# Editing a minibinder against a DUF4368 protein

The target is a DUF4368 domain-containing protein from the Terrabacteria group.

Target sequence: MSFKNKKKVRKPESEWFRVENTHEAIIDKDVFFRVQELIKSRRRQRKNKETQIFAGLVKCADCGWSMRFGTNTANKTPYSYYACSFYGQFGKGYCSMHYIRYDVLYQAVLERLQFWARAVQQDEEMVLKKIQKAGNAQRLQTKKKAETALKKAESRQKEVDRLFLKMYEDRASGKITERNFVMLSSKYQQEQIELEKQTASLSEEIRKMEQEMIGAEKWVELIKENAVPKELTATLLNTMIEKILIHAPEIDDNGERTQEIEIYYRFIGKID

Starting binder: QKEMDKFGKVFMKGIKEFAKAVGDPESLVKFYDENAEEYQEVADDASLPEKDREMAKLLAENARKQREQAEARLQ

The two are predicted to dock like this:
């Protein structure tokens, strides 16, 4: 199959972005970035004289480099594929020169997107929970643990403040020596330093987890808007997918060849 | 409802200012410098009770020690 495309790439990124802002409208940053990536991808493919919908998305799981599109015409039935190029320039990241057929990749990705689209149509809430839970039975528990730890640290901060006032009162009434007053003051100040570090760290951890939850909601909304796709397009793929990792084939216990594909979705990462 | 003496004013100010400075090492060094000076002024004020002056002397010495430790951590 040939992916020839004679269309010219439109105006430079700066001109496109300016037109979008003529009415003081703010373009969603993710949408703008994805449009720019698509334009760059089409330019590279023109240089190679072929256009394919996965350009820039297919990466080798061994070395992380983008896999190259190719066509095998030596057989009676020509086919296209993505193949890992070994790049031994620095002696690092050895790659096993594996490939995947284009038609196999296309069908696998289409079926996964169709699966999720149908699942969202049936029960959006269940899918949202599963996406959040796909990183997430442990992450929700980790978030609850972090929230509990934050509340305990904040409560201790308030208790330390009360203890300073009590120390002042105890000193005034003669219940505490001057040496013990200085020692306790230093001890409580050191504890305040540690509590400040702890609360800042926990608050940041909680914020990051909340951002990931917002990503799951955004991804679900995008898949709802696209219905159940009948075919893949470059636009659909770049909207929904961040990258696809292709593993080397393996032989299972039955002697059959299997090949693992990891799909990393935008905003949410990998779903089991 | 008691009016707070000079030692008490420095102590309560110090608690408040420490809380503002605790998240920033450079602010913490500056806090200890200022706190030590304020306690030294209490220690040097002959009109104040000897008990308050001795306490302030100890706290000024402690603030100077803490300043050195905080400054070392900036490295």
């Amino acid at each position: 199959m040939s992916f020839k495309n004679k269309k010219k790439v439109r105006k430079p990124e700066s001109e496109w972005f300016r037109v979008e802002n003529t009415h003081e409208a703010i373009i969603d940053k993710d949408v703008f970035f994805r449009v720019q990536e698509l334009i760059k991808s089409r330019r590279r493919q023109r240089k190679n004289k072929e256009t394919q919908i996965f350009a820039g998305l297919v990466k080798c799981a061994d070395c992380g480099w983008s896999m190259r599109f190719g066509t095998n015409t030596a057989n009676k039935t020509p086919y296209s594929y993505y193949a890992c190029s070994f790049y031994g320039q620095f002696g690092k990241g050895y790659c096993s020169m594996h490939y995947i057929r284009y038609d196999v990749l296309y069908q696998a990705v289409l079926e996964r997107l169709q699966f999720w689209a149908r699942a969202v149509q049936q029960d959006e809430e269940m899918v949202l929970k599963k996406i959040q839970k796909a990183g997430n039975a442990q992450r929700l528990q980790t978030k609850k643990k972090a929230e509990t730890a934050l509340k305990k640290a904040e409560s201790r901060q308030k208790e330390v403040d009360r203890l300073f006032l009590k120390m002042y009162e105890d000193r005034a009434s003669g219940k505490i020596t001057e040496r013990n007053f200085v020692m306790l003051s230093s001890k409580y100040q050191q504890e305040q330093i540690e509590l400040e570090k702890q609360t800042a760290s926990l608050s940041e951890e909680i914020r990051k987890m909340e951002q990931e939850m917002i990503g799951a909601e955004k991804w679900v909304e995008l898949i709802k808007e696209n219905a159940v796709p009948k075919e893949l397009t470059a636009t659909l793929l770049n909207t929904m997918i961040e990258k696809i990792l292709i593993h080397a084939p393996e032989i299972d216990d039955n002697g059959e060849r299997t090949q693992e594909i990891e799909i990393y979705y935008r905003f949410i990462g990998k779903i089991d | 409802q008691k009016e707070m003496d000079k030692f008490g004013k420095v102590f309560m100010k110090g608690i408040k200012e420490f809380a503002k400075a605790v998240g920033d090492p450079e602010s913490l060094v500056k806090f200890y410098d200022e706190n030590a000076e304020e306690y030294q002024e209490v220690a040097d004020d002959a009109s104040l009770p000897e008990k308050d002056r001795e306490m302030a002397k100890l706290l000024a010495e402690n603030a100077r020690k803490q300043r050195e430790q905080a400054e070392a951590r900036l490295q």

However plausible they look, all structures and binding effects here are computed, not measured.

## Round 1: Phe7 to Trp, Val22 to His

Q: In the binder's first helix, Phe7 rests against target Tyr168 and Arg171, and Val22 against target Ile193 and Glu196. Is there any binding benefit from Phe7 to Trp with Val22 to His?

A: None. The pair is a predicted liability, so the starting design remains the parent, the best design so far. The variant has no reliable modelled placement, and neither edit can be blamed alone.

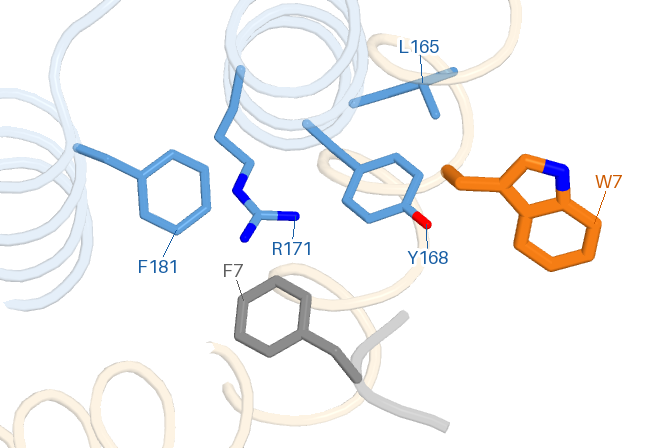
Phe7 to Trp on the parent's pose, near target Leu165, Tyr168, Arg171 and Phe181, with the old side chain gray, the new orange and the target blue. Throughout, dashed lines are the polar contacts of just the one model drawn; the text counts only contacts that most of the models share.

## Round 2: Phe7 to His, Phe18 to Trp

Q: Binder Phe7 meets target Tyr168 and Arg171, while Phe18, along the same helix, covers target Gln189, Gln192 and Ile193. How do Phe7 to His and Phe18 to Trp alter recognition?

A: Predicted recognition worsens sharply, and the parent stays. Added polarity or added bulk could be responsible, but there is no trustworthy structure to tell.

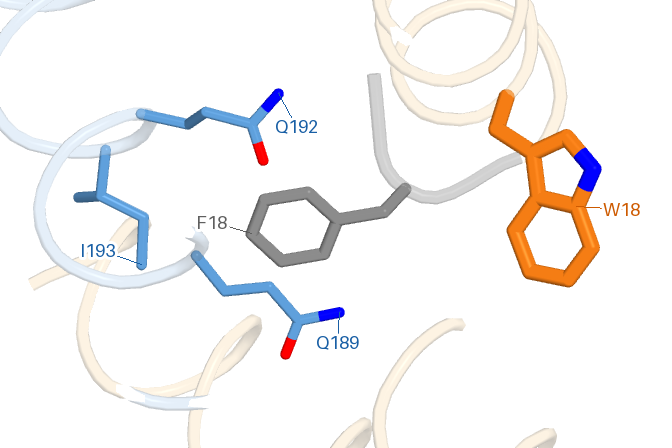
Phe18 to Trp on the parent's pose, beside target Gln189, Gln192 and Ile193.

## Round 3: Leu28 to His, Phe31 to Leu

Q: In the binder's second helix, Leu28 grazes target Ile193 and Phe31 grazes target Gln189. Claim: with Leu28 to His and Phe31 to Leu, variant and parent bind about equally. True or false?

A: False; the variant is predicted to bind worse and is dropped. Its placement is uncertain, and such light contacts hardly explain the loss. Perhaps these residues support the binder's own fold.

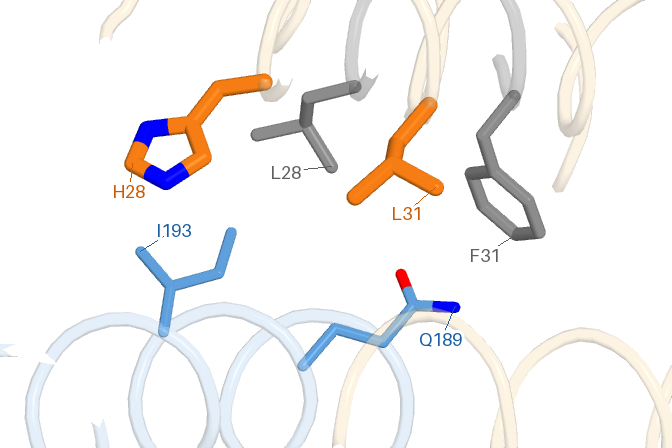
Leu28 to His and Phe31 to Leu, near target Gln189 and Ile193.

## Round 4: Phe7 to Tyr, Tyr32 to Trp

Q: Binder Phe7 leans on target Tyr168 and Arg171, and Tyr32, in the binder's second helix, brushes target Gln189. Any benefit from Phe7 to Tyr with Tyr32 to Trp?

A: None. Computed binding falls steeply, and both are discarded. Each enlarges an aromatic side chain, but without a dependable pose, crowding is only a guess.

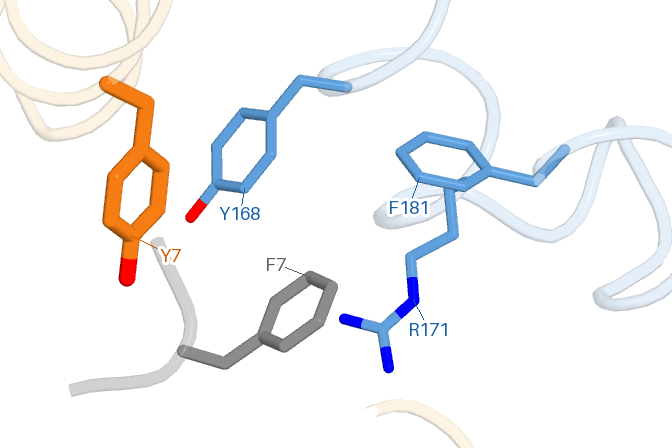
Phe7 to Tyr on the parent's pose, with target Tyr168, Arg171 and Phe181.

## Round 5: Phe18 to Lys

Q: Binder Phe18 lies across target Gln189, Gln192 and Ile193. How does Phe18 to Lys alter the way the binder recognises the target?

A: Modelled recognition becomes far worse, so the parent stands. No convincing arrangement emerges. The likely cost is putting a charge where a nonpolar ring covered target Ile193.

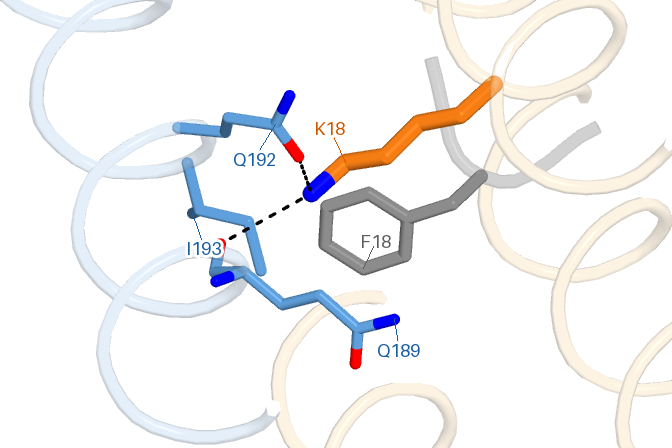
Phe18 to Lys beside target Gln189, Gln192 and Ile193.

## Round 6: Ile15 to Val, Phe18 to Leu

Q: On the binder's first helix, Ile15 touches target Phe164, and Phe18 touches target Gln189, Gln192 and Ile193. Claim: Ile15 to Val with Phe18 to Leu leaves binding about equal. True or false?

A: False; the variant is predicted to bind better and becomes the parent. Val15 keeps target Phe164 and adds a backbone hydrogen bond with target Gln192. Leu18 retains target Gln189 and Ile193, and binder Ala19 now reaches target Glu196. Smaller nonpolar side chains may let the helix settle closer, though the edits cannot be credited separately.

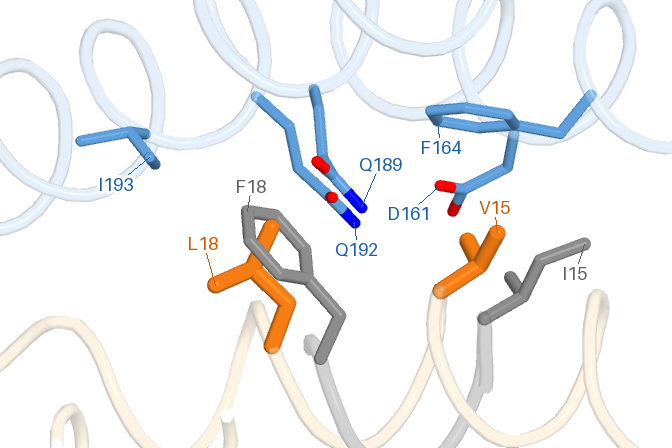
Ile15 to Val and Phe18 to Leu, among target Asp161, Phe164, Gln189, Gln192 and Ile193.

## Round 7: Ala19 to Lys

Q: Ala19, in the binder's first helix, sits against target Glu196. Does Ala19 to Lys bring any binding benefit?

A: Yes, a predicted benefit, and the edit is kept. Lys19 stretches along target Gln192 and Glu196 and forms a salt bridge with target Asp161. A long, positive side chain probably suits this acidic neighbourhood. Elsewhere, binder Asp5 gains a salt bridge with target Arg171, while binder Phe7 and Met12 release target Tyr168 and Leu165, respectively.

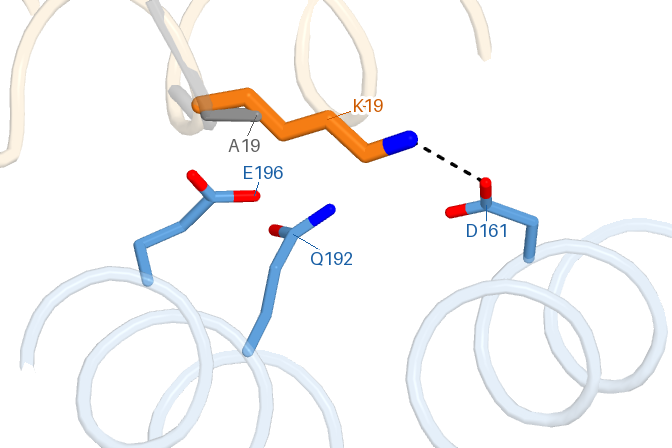
Ala19 to Lys with target Asp161, Gln192 and Glu196.

## Round 8: Lys19 to Leu, Asn62 to His

Q: Binder Lys19 pairs with target Asp161, and Asn62, in the binder's third helix, skims target Ser186 and Gln189. What do Lys19 to Leu and Asn62 to His do to recognition?

A: It worsens greatly in the prediction, and neither edit stays. The pose is unresolved. Leucine cannot form the salt bridge, a plausible cost, although His62 may contribute.

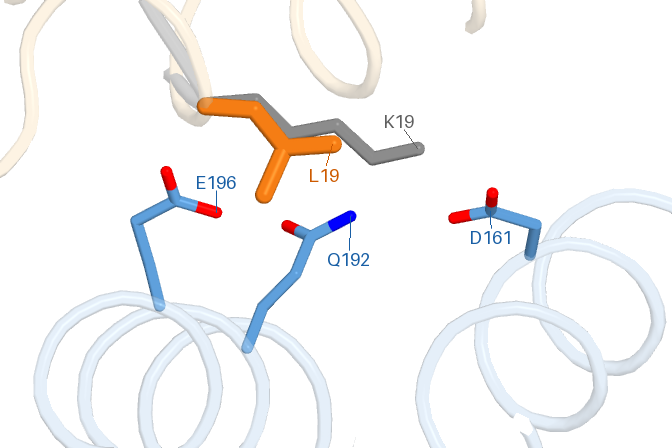
Lys19 to Leu near target Asp161, Gln192 and Glu196.

## Round 9: Phe7 to Leu, Leu58 to Ile

Q: Binder Phe7 now contacts target Arg171 and Phe181, and Leu58, in the binder's third helix, contacts target Val182. Claim: a variant with Phe7 to Leu and Leu58 to Ile roughly matches the parent in binding. True or false?

A: False; computed binding improves, making this the new parent. Leu7 meets target Tyr168, and Ile58 stays on target Val182. Binder Gly8 gains a backbone hydrogen bond to target Tyr168, and binder Phe11 and Met12 pick up target Ser185 and Phe164, respectively. In exchange, binder Asp5 loses its salt bridge, and binder Met4 and Leu59 leave target Tyr168 and Val182. The gain may reflect this broad resettling, which either edit could drive.

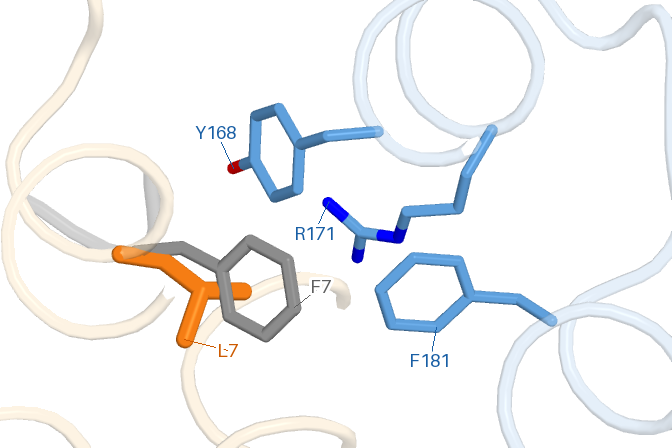
Phe7 to Leu beside target Tyr168, Arg171 and Phe181.

## Round 10: Leu18 to His

Q: Binder Leu18 nestles against target Gln189 and Ile193. Is anything gained from Leu18 to His?

A: Nothing. It is a large predicted liability, so leucine stays. The variant cannot be placed with confidence. As with lysine, a polar side chain seems a poor partner for target Ile193.

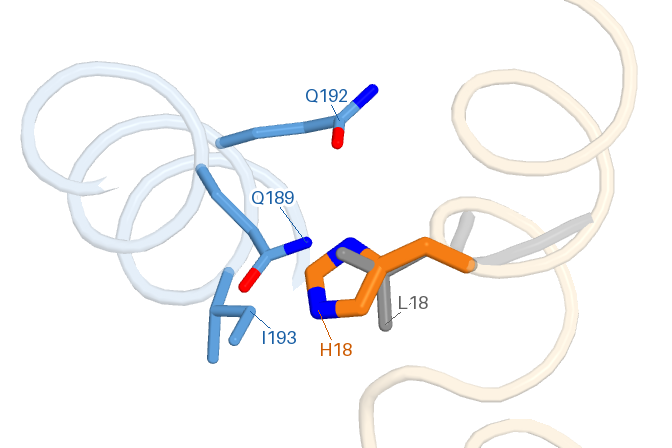
Leu18 to His on the parent's pose, with target Gln189, Gln192 and Ile193.

## Round 11: Met12 to Glu

Q: Met12, in the binder's first helix, currently lies on target Phe164 and Leu165. How does Met12 to Glu alter recognition?

A: Recognition is expected to be far worse, and the parent is retained. The binder adopts a different pose, with Glu12 only just reaching target Ala172. Burying a carboxylate against the original hydrophobic patch would probably be too costly.

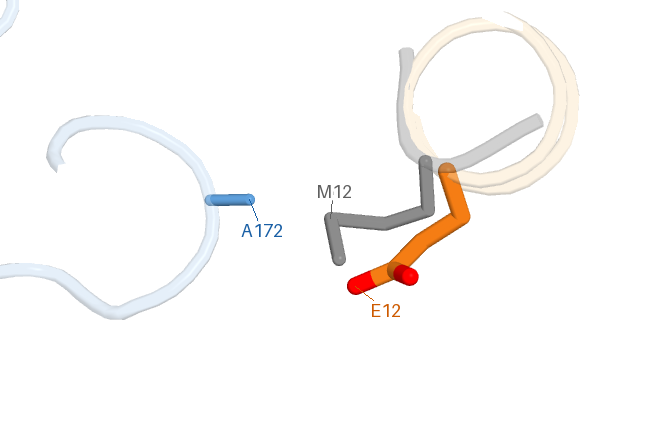
Met12 to Glu near target Ala172, with the parent laid onto the new pose.

## Round 12: Leu7 to Tyr, Gly8 to Leu

Q: Binder Leu7 touches target Tyr168, to which binder Gly8 makes a backbone hydrogen bond. Claim: binding is about the same after Leu7 to Tyr and Gly8 to Leu. True or false?

A: False; predicted binding is much weaker, and the pair is set aside. No clear pose results. Glycine may allow a close approach that leucine blocks, but tyrosine at binder position 7 also featured in an earlier loss.

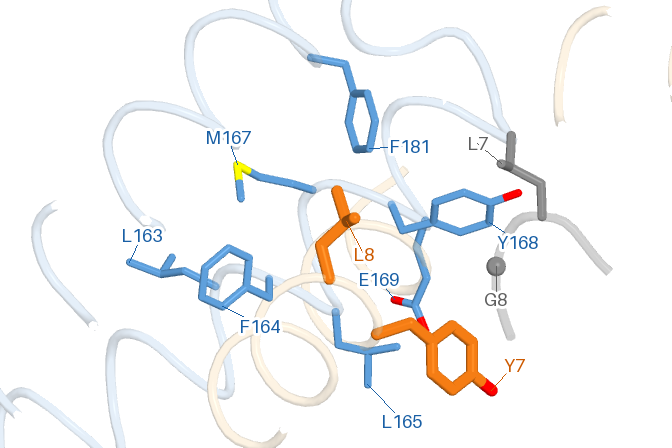
Leu7 to Tyr and Gly8 to Leu on the parent's pose, among target residues including Phe164, Leu165, Tyr168 and Phe181.

## Round 13: Val15 to Trp, Lys51 to Asp

Q: Binder Val15 contacts target Phe164 and Gln192. Lys51, in the binder's third helix, has a salt bridge with target Glu178 and a backbone hydrogen bond with target Arg171. Any benefit from Val15 to Trp with Lys51 to Asp?

A: None. Together they are a modelled liability, and the parent holds. Trp15 spreads over target Val160, Asp161, Phe164, Tyr188, Gln189 and Gln192, hydrogen bonding to Asp161, and binder Phe11 gains target Met167. Asp51 keeps the backbone bond but loses target Glu178. Charge repulsion may outweigh the wider contact, or tryptophan may itself fit poorly.

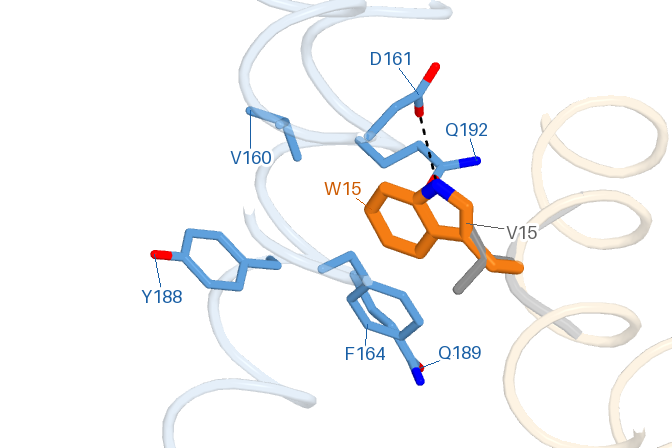
Val15 to Trp among target Val160, Asp161, Phe164, Tyr188, Gln189 and Gln192.

## Round 14: Asp5 to Ser, Lys19 to Ala

Q: Asp5, in a binder loop, rests on and hydrogen bonds to target Tyr168, while binder Lys19 engages target Asp161, Gln192 and Glu196. How does recognition respond to Asp5 to Ser and Lys19 to Ala?

A: Computed recognition deteriorates severely, and neither edit is adopted. Ser5 keeps only the hydrogen bond, and Ala19 touches only target Glu196. Losing the salt bridge probably matters, given round 7, though Ser5 may share the blame.

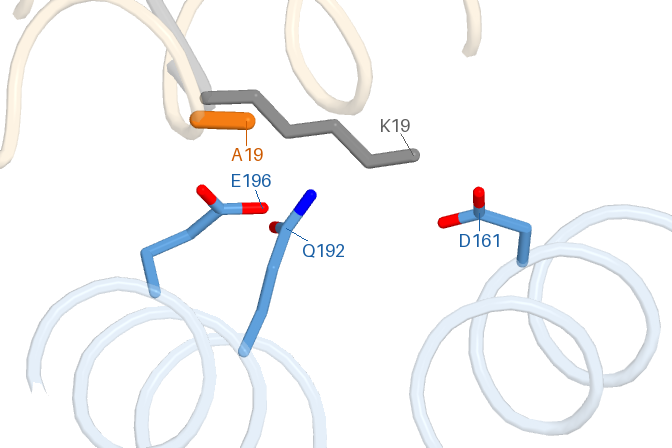
Lys19 to Ala with target Asp161, Gln192 and Glu196.

## The final design

The best design comes from round 9 and is predicted to bind far better than the start. It carries Phe7 to Leu, Ile15 to Val, Phe18 to Leu, Ala19 to Lys and Leu58 to Ile.

Final binder: QKEMDKLGKVFMKGVKELKKAVGDPESLVKFYDENAEEYQEVADDASLPEKDREMAKILAENARKQREQAEARLQ

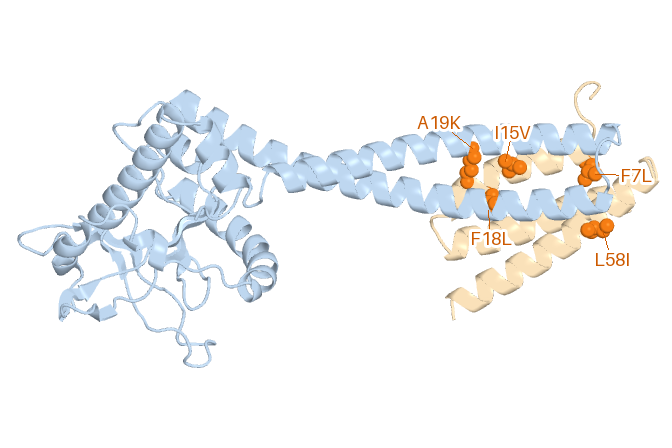
The final complex, with the target pale blue, the binder pale orange and side chains that differ from the start as orange spheres.

## What this target wants

The predictions favor a nonpolar face on the binder's first helix. Binder Leu7, Phe11, Met12 and Val15 cover the patch formed by target Phe164, Leu165, Tyr168 and Phe181, while binder Leu18 and Val22 cover target Ile193. Modest aliphatic side chains fare best at binder positions 7, 15 and 18, though that evidence comes from paired edits.

Around this face, they favor complementary charges, most clearly binder Lys19 opposite target Asp161. In the third helix, binder Lys51 and Asp52 pair with target Glu178 and Arg171, and binder Met55 and Ile58 cover target Val182, although none of these is tested alone.

The predictions argue most directly against lysine or histidine at binder position 18 and glutamate at 12. More tentatively, they discourage added bulk at binder positions 7 and 8, a negative charge at 51, and disturbing the second helix's hydrophobic residues.